# Shaping a minibinder for a Pseudomonas lipocalin-like protein

The starting design is a 70-residue minibinder that lays its first helix, and the strand and loops after it, against a lipocalin-like domain-containing protein from Pseudomonas.

Target: MALVAVLSGIATIYATFHETNPNNPRFIGRWTTDYTYPITNGTFEFKGMTEYFRNGRYNVNGIVFVDGTVEAKPYRLEYSVNGAGSWTADSSLLSFTLADMKSIPKSYVINGTAISPSLVAKFAGPSLPNFSDGLASGASDELKILMINDNEITLEGKDPAGNAFTLQTYRQH

Starting design: DELEQAFDIVIVIFDLFPSLFSIKFDPDVSERAAKELVRRLRERFAGSDYDIYYYYDEDEDLYIIRFKRR

The two are predicted to dock like this:
Amino acid sequence: MALVAVLSGIATIYATFHETNPNNPRFIGRWTTDYTYPITNGTFEFKGMTEYFRNGRYNVNGIVFVDGTVEAKPYRLEYSVNGAGSWTADSSLLSFTLADMKSIPKSYVINGTAISPSLVAKFAGPSLPNFSDGLASGASDELKILMINDNEITLEGKDPAGNAFTLQTYRQH
Amino acid sequence: DELEQAFDIVIVIFDLFPSLFSIKFDPDVSERAAKELVRRLRERFAGSDYDIYYYYDEDEDLYIIRFKRR
Repeated sequence: MALVAVLSGIATIYATFHETNPNNPRFIGRWTTDYTYPITNGTFEFKGMTEYFRNGRYNVNGIVFVDGTVEAKPYRLEYSVNGAGSWTADSSLLSFTLADMKSIPKSYVINGTAISPSLVAKFAGPSLPNFSDGLASGASDELKILMINDNEITLEGKDPAGNAFTLQTYRQH
Repeated sequence: DELEQAFDIVIVIFDLFPSLFSIKFDPDVSERAAKELVRRLRERFAGSDYDIYYYYDEDEDLYIIRFKRR
């Protein structure tokens, strides 16, 4: 529920944008991040890298972790994610749209026991929802730019419950 | 036990992505396994607007679970 709201927006059809000239060139380059926000009975975490291009496109890749409890059993889900889309930014807002995303389940653990993603897929195959199935193209969001310099960006977003959270990203050279 | 834990993961995933779904099993999944997953899904989503049931698809030779809004 909460996870879907952040990574999947309104499903729309977007063409890949060419020739977008963002007005905040400090974003251009590769940036690493490790941010979390709360979800119902758990925590979402993304560790990864985003590359912003001068032409207004971006790529993102990394690992998503979802930790939580279900019926008093602790669980942890791990997905490898890769995405691409478009971005613009001014002095105060970063806007982006996710045009394409692929996610691959890497690890499932429940109550301390590892469960093979291939075993789980046996019962659902492509029917079982995951990030790639729920995060099809068209998701978009706006983040406030709280601070930006040549090496660090601090952004403020909203989690699925509407509460503010901050994330920091660091320039990778 | 491993099957039961795999069903726990399936239930967690549906709880995270609460959309109307059809679940198509691999052809070698037994009716007993399909019945058990439906039973657990019905318990987890008790009180929801969905009827949850399974059936055998003769064309694909496999079981399907469906979520149907009341």

The binder's helix touches target V70, Y75, I110 and L119, and binder D8 forms a salt bridge with target K73. Binder residues 25 to 29 lie along target K122 and F123.

All structures and binding changes here come from computation, and none is confirmed by measurement. Each variant mutates the running best, initially the starting design, and is compared with it.

## Variant 1

Binder D28 forms a salt bridge with target K122. Is D to Q at position 28 positive, negative or null for affinity?

Prediction: Strongly negative, most likely. No reliable pose emerges. Neutral glutamine cannot keep the charge pairing, which may help anchor the starting pose.

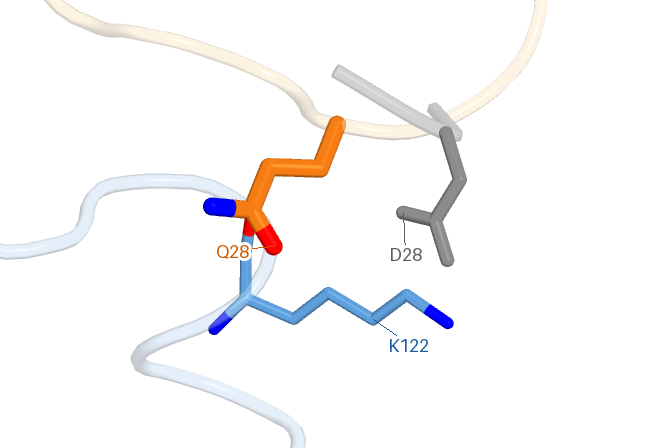
D to Q at position 28 near target K122, with the old side chain gray, the new one orange and the target blue. Only one of the repeated predictions is pictured each time, with dashes for its possible hydrogen bonds; the text goes by what most predictions agree on, which may be fewer bonds.

## Variant 2

Binder A6 touches target L119, S22 grazes target S127, and D15 has no steady partner. What is the expected effect of A to D at position 6, D to I at 15 and S to P at 22?

Prediction: Greatly diminished binding. The complex cannot be modelled with confidence. A charge beside leucine or a proline in the strand could be responsible.

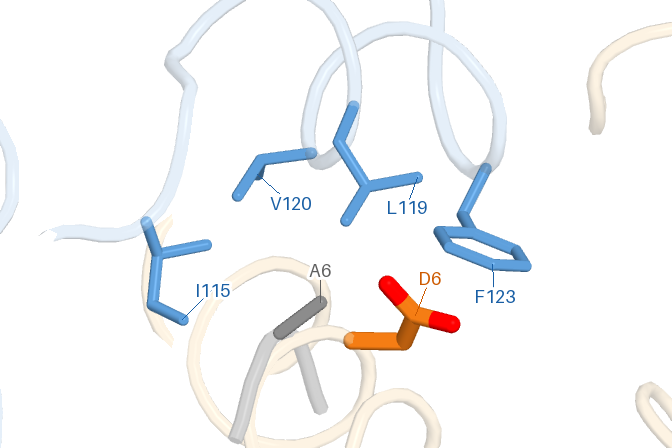
A to D at position 6, with target L119, V120 and F123.

## Variant 3

Binder V12 rests against target V70 and Y75, while R44 brushes target V70 and E71. Should V to P at position 12 with R to K at 44 leave binding intact?

Prediction: No, it changes much for the worse. The binder's placement becomes uncertain. Proline plausibly disrupts the contact helix, though it is not tested alone.

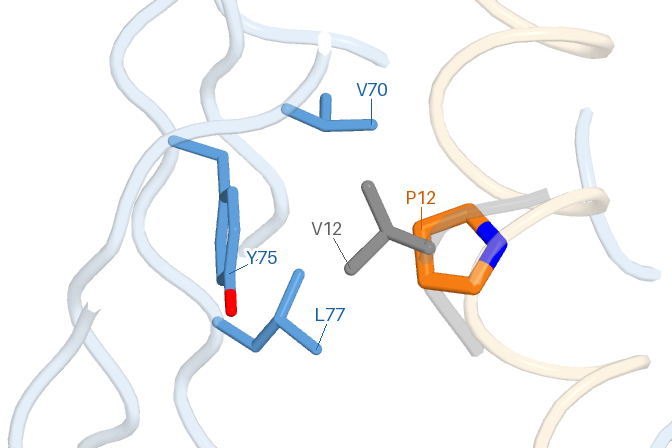
V to P at position 12, with target V70, Y75 and L77.

## Variant 4

Binder I9 nestles among target Y108, I110, I115 and V120. I23 touches target A124, and D26 shares a backbone hydrogen bond with target K122. Is I to W at position 9, with I to H at 23 and D to Q at 26, worth synthesizing for tighter binding?

Prediction: No, it probably binds worse. The pose shifts, W9 keeps only target I110 and I115, H23 has no steady partner, and the backbone bond disappears. Tryptophan may be too bulky here, but the effects cannot be separated.

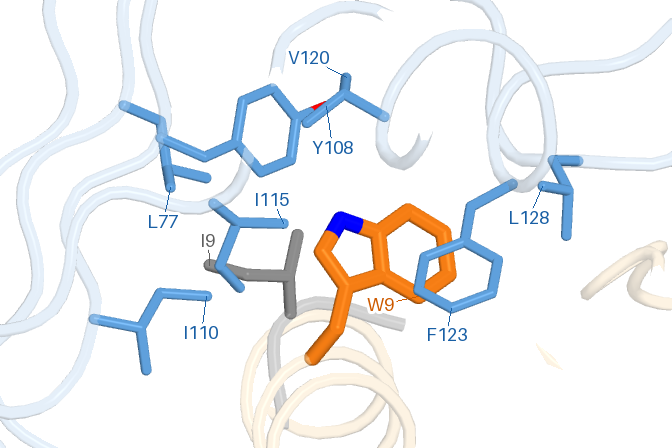
I to W at position 9, with target Y108, I110, I115 and V120.

## Variant 5

Binder I11 makes no steady target contact. Could I to E at position 11 give a tighter hold?

Prediction: Yes, a tighter hold. E11 touches target V70 and forms a salt bridge with target K73. The pose shifts, and binder E2 pairs with target K122. These added charge pairs probably explain the gain, and the variant becomes the running best.

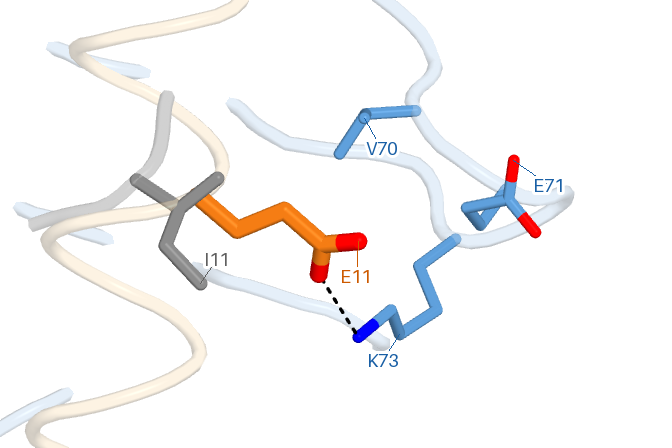
I to E at position 11, with target V70, E71 and K73.

## Variant 6

Binder I13 now contacts target A124 and F131, and D15 touches target V70. How does I to Q at position 13 with D to E at 15 rate for affinity?

Prediction: Strongly negative, most likely. No dependable pose is found. Polar glutamine may suit the hydrophobic patch poorly, though E15 could also contribute.

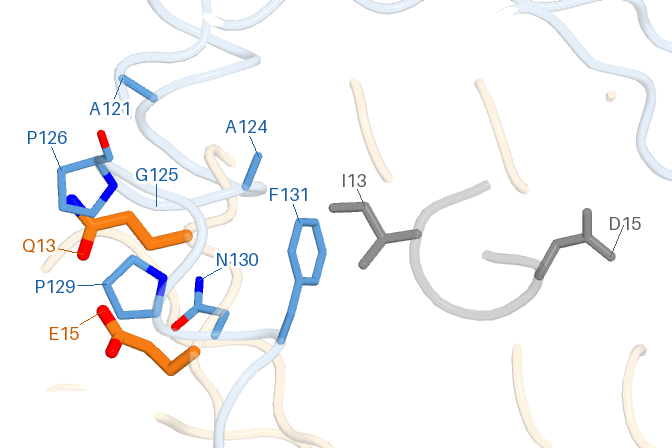
I to Q at position 13 and D to E at 15, with target A124, P129 and F131.

## Variant 7

Binder Q5 lies against target I115 and L119, and E11 meets target V70 and K73. What should Q to M at position 5 with E to H at 11 do to binding?

Prediction: It is expected to diminish binding sharply. The arrangement of the complex is unclear. Losing the E11 salt bridge is a plausible cause, with methionine's share unknown.

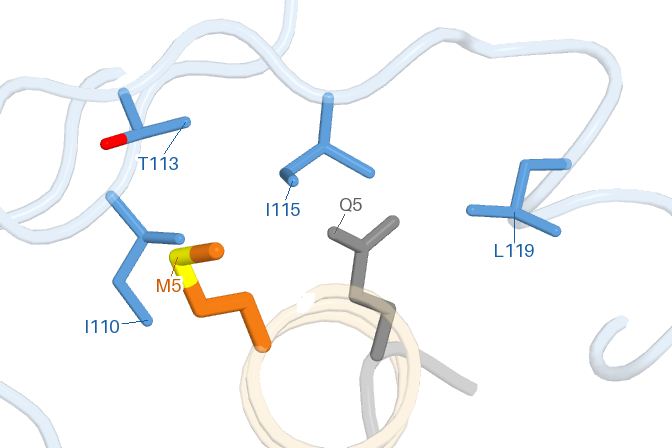
Q to M at position 5, with target I115 and L119.

## Variant 8

Binder F25 leans on target F123. Should F to D at position 25 leave binding intact, or change it?

Prediction: Change it, much for the worse. The binder finds no convincing position. A small, charged side chain is probably a poor substitute for contact between aromatic rings.

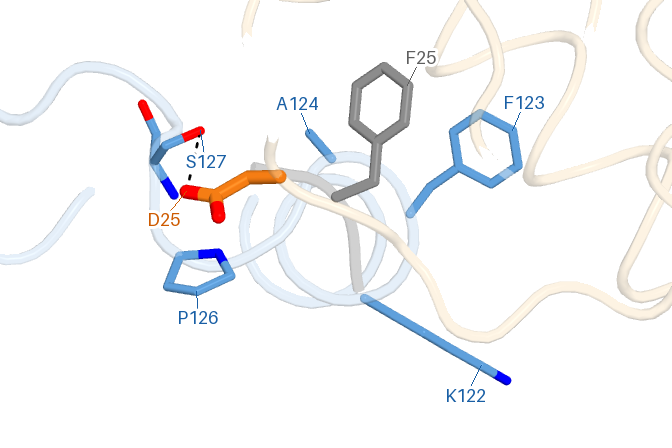
F to D at position 25, with target K122, F123 and A124.

## Variant 9

Binder D8 pairs with target K73, V12 contacts target Y75, L77 and I110, and I13 meets target A124 and F131. Is D to T at position 8, with V to Q at 12 and I to M at 13, worth making?

Prediction: No, it probably binds far worse. No trustworthy pose results. Removing a charge pair while altering two hydrophobic contacts leaves several possible causes.

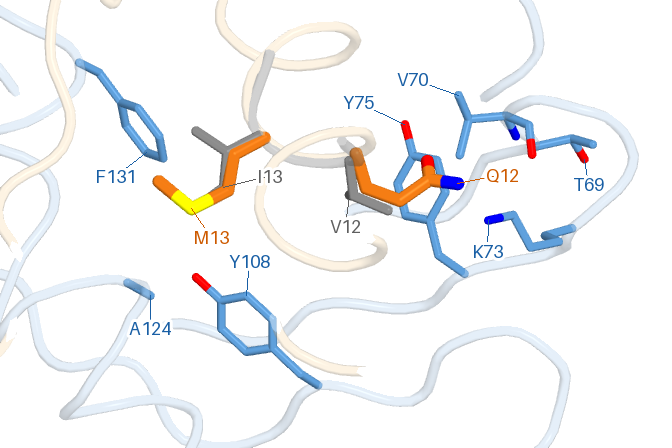
V to Q at position 12 and I to M at 13, with target Y75, A124 and F131.

## Variant 10

Binder F17 sits against target F131. Could F to M at position 17 tighten the hold?

Prediction: No, a much looser hold. M17 touches target P129 instead, and binder K24 gains a backbone hydrogen bond to target S127. Flexible methionine apparently cannot replace the ring's contact with F131.

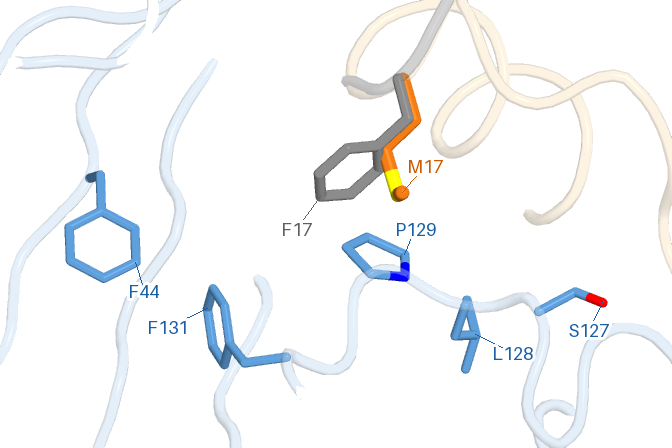
F to M at position 17, with target P129 and F131.

## Variant 11

With binder F17 still against target F131, is F to Q at position 17 positive, negative or null?

Prediction: Strongly negative, most likely. The pose is unresolved. Both polar glutamine and nonpolar methionine fall short, suggesting that the ring's size and shape matter.

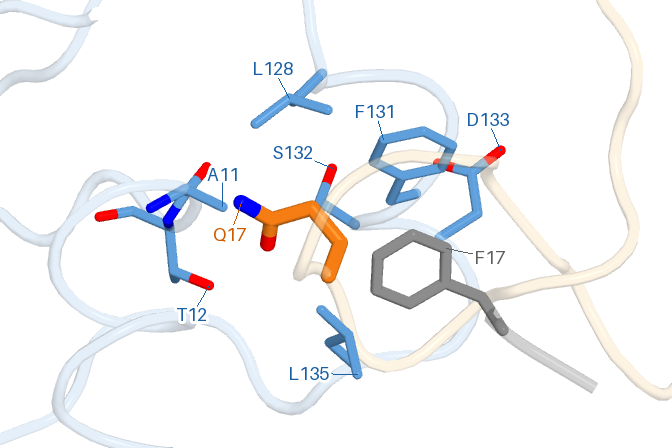
F to Q at position 17, with target L128 and F131.

## Variant 12

Binder V12 contacts target Y75, L77 and I110, D15 touches target V70, and D28 grazes target K122. What is expected of V to S at position 12, D to N at 15 and D to K at 28?

Prediction: Greatly diminished binding. No clear binding mode appears. Serine may give up hydrophobic contact, and the new lysine may repel target K122.

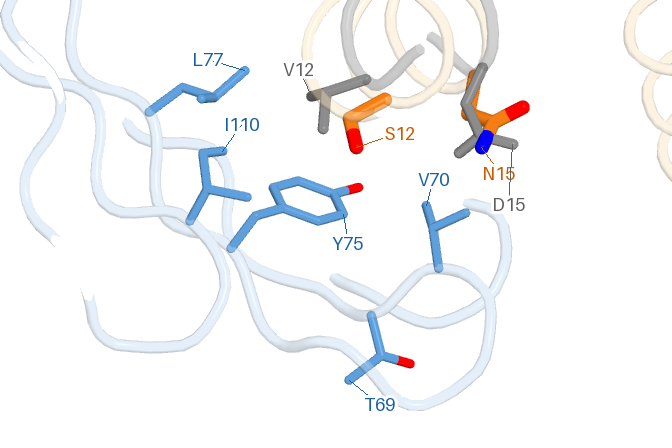
V to S at position 12 and D to N at 15, with target V70, Y75 and L77.

## Variant 13

Binder F14 and F21 have no steady target partners, while D26 bonds backbone to backbone with target K122. Should F to K at position 14, F to R at 21 and D to A at 26 change binding?

Prediction: Yes, for the better. K14 and R21 also lack steady partners, and A26 keeps the bond, which needs no particular side chain. Binder I13 and F17 gain contact with target P129, and L16 with target L77. The contacts do not reveal which mutation helps, and all three join the running best.

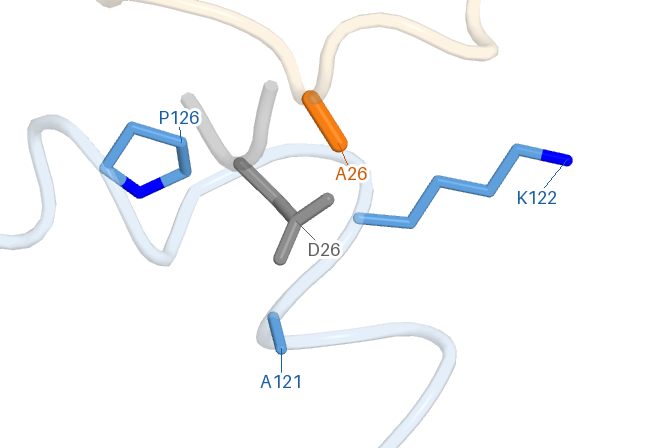
D to A at position 26, with target A121, K122 and P126.

## Variant 14

Binder L3 has no steady partner, while D15 touches target V70 and hydrogen-bonds to target Y75. Is L to I at position 3 with D to H at 15 worth synthesizing?

Prediction: Yes, it likely binds better. H15 lies against target V70 and Y75 and hydrogen-bonds to the backbone of target T40, while I3 stays out of steady contact. A ring that both packs and bonds may suit this site, though histidine is not tested alone. Both mutations carry forward.

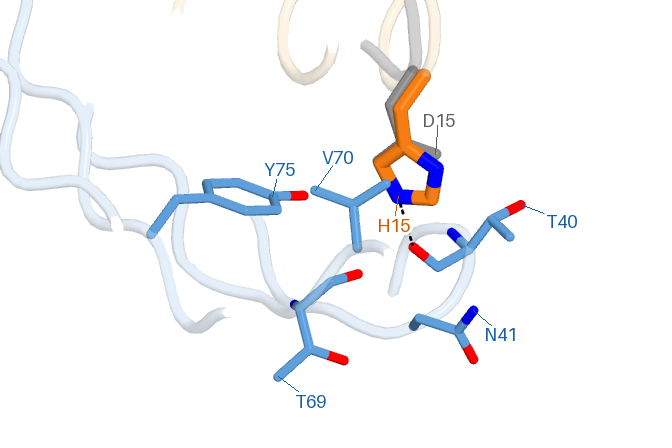
D to H at position 15, with target T40, V70 and Y75.

## Variant 15

Binder E2 pairs with target K122 and touches target L119 and F123. F7 grazes target K73, and D8 pairs with it. Could E to L at position 2, F to E at 7 and D to M at 8 tighten the hold?

Prediction: No, a much looser hold. L2 keeps only target L119, M8 touches target I110, and E7 finds no steady partner. Both salt bridges vanish, as does one from binder R44 to target E71. A new bridge from binder D28 to target K122 seemingly cannot compensate.

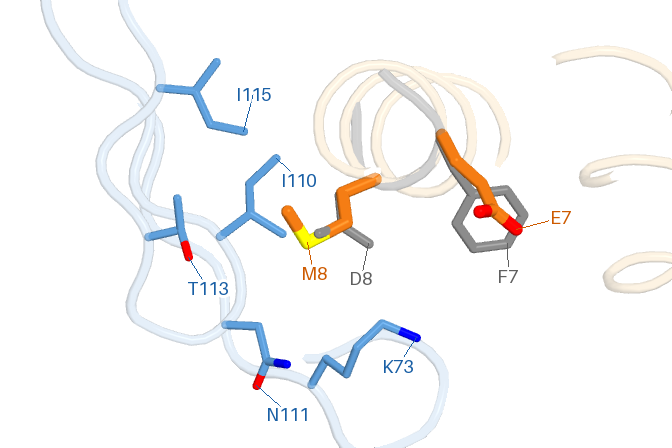
F to E at position 7 and D to M at 8, with target K73 and I110.

## Variant 16

Binder F25 still leans on target F123. How does F to N at position 25 rate for affinity?

Prediction: Strongly negative, most likely. N25 still reaches F123, but binder K24 loses its backbone hydrogen bond to target S127. Like aspartate, asparagine is probably too small and polar to support this stretch.

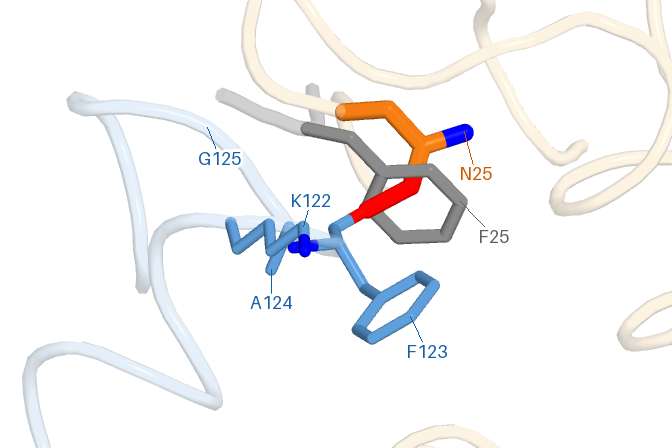
F to N at position 25, with target K122 and F123.

## Variant 17

Binder E2 meets target L119, K122 and F123, A6 touches target F123, and L16 contacts target V66 and Y75. What is expected of E to A at position 2, A to G at 6 and L to N at 16?

Prediction: Greatly diminished binding. A2 and G6 only skim the target, and the salt bridge to K122 is gone. N16 hydrogen-bonds to target Y75 but loses V66. The combined loss of packing and charge probably outweighs the new bond.

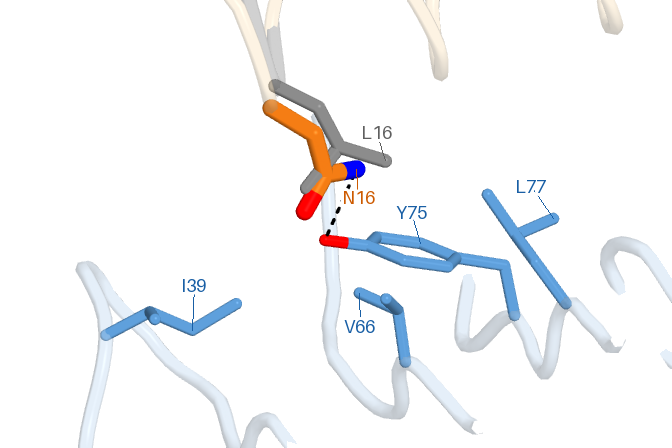
L to N at position 16, with target V66, Y75 and L77.

## Variant 18

Binder A6 touches target F123, and A26 holds the backbone bond to target K122. Should A to Q at position 6 with A to G at 26 leave binding intact?

Prediction: No, it changes much for the worse. The pose cannot be pinned down. Glutamine may crowd the helix face, or glycine may loosen the loop.

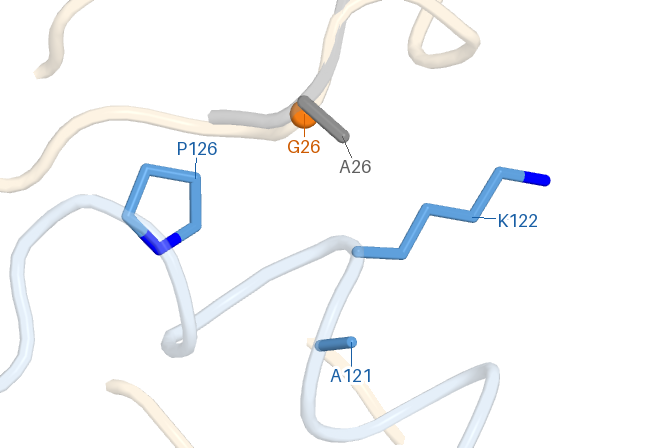
A to G at position 26, with target A121, K122 and P126.

## The best design

Variant 14 is the overall best and is predicted to bind far better than the start. Its confidently modelled interface comes with I3, E11, K14, H15, R21 and A26.

Final design: DEIEQAFDIVEVIKHLFPSLRSIKFAPDVSERAAKELVRRLRERFAGSDYDIYYYYDEDEDLYIIRFKRR

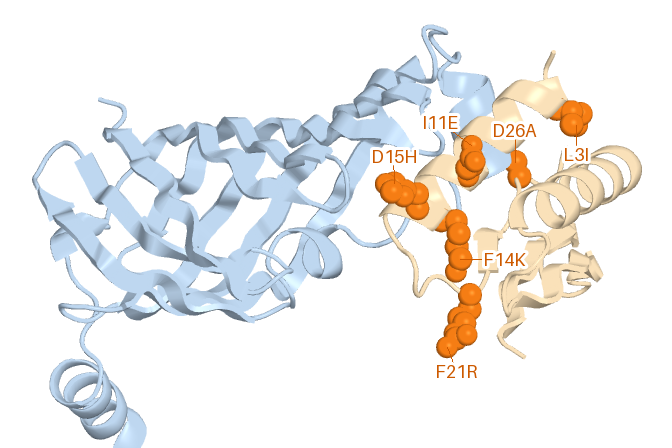
The final complex, with the target pale blue, the binder pale orange and the side chains that differ from the start as orange spheres.

## What this target wants

The predictions favor a hydrophobic helix face edged with acids. Binder I9, V12, I13 and L16 cover nonpolar surface that includes target V66, Y75, I110, V120 and L128, with small A6 against target F123. Binder D8 and E11 pair with target K73, and E2 with target K122. H15 adds packing and a hydrogen bond to target T40.

Beyond the helix, they favor phenylalanine at binder positions 17 and 25, facing target F131 and F123, and backbone hydrogen bonds from positions 24 and 26 to target S127 and K122. The evidence from single mutations supports F17, F25, E11 and, in the starting pose, D28; the rest relies on contacts and combined mutations.

They disfavor replacing those two phenylalanines or removing acids near the target's lysines. Less certainly, they also argue against polar residues on the hydrophobic face, proline in the helix, and extra bulk at positions 6 and 9.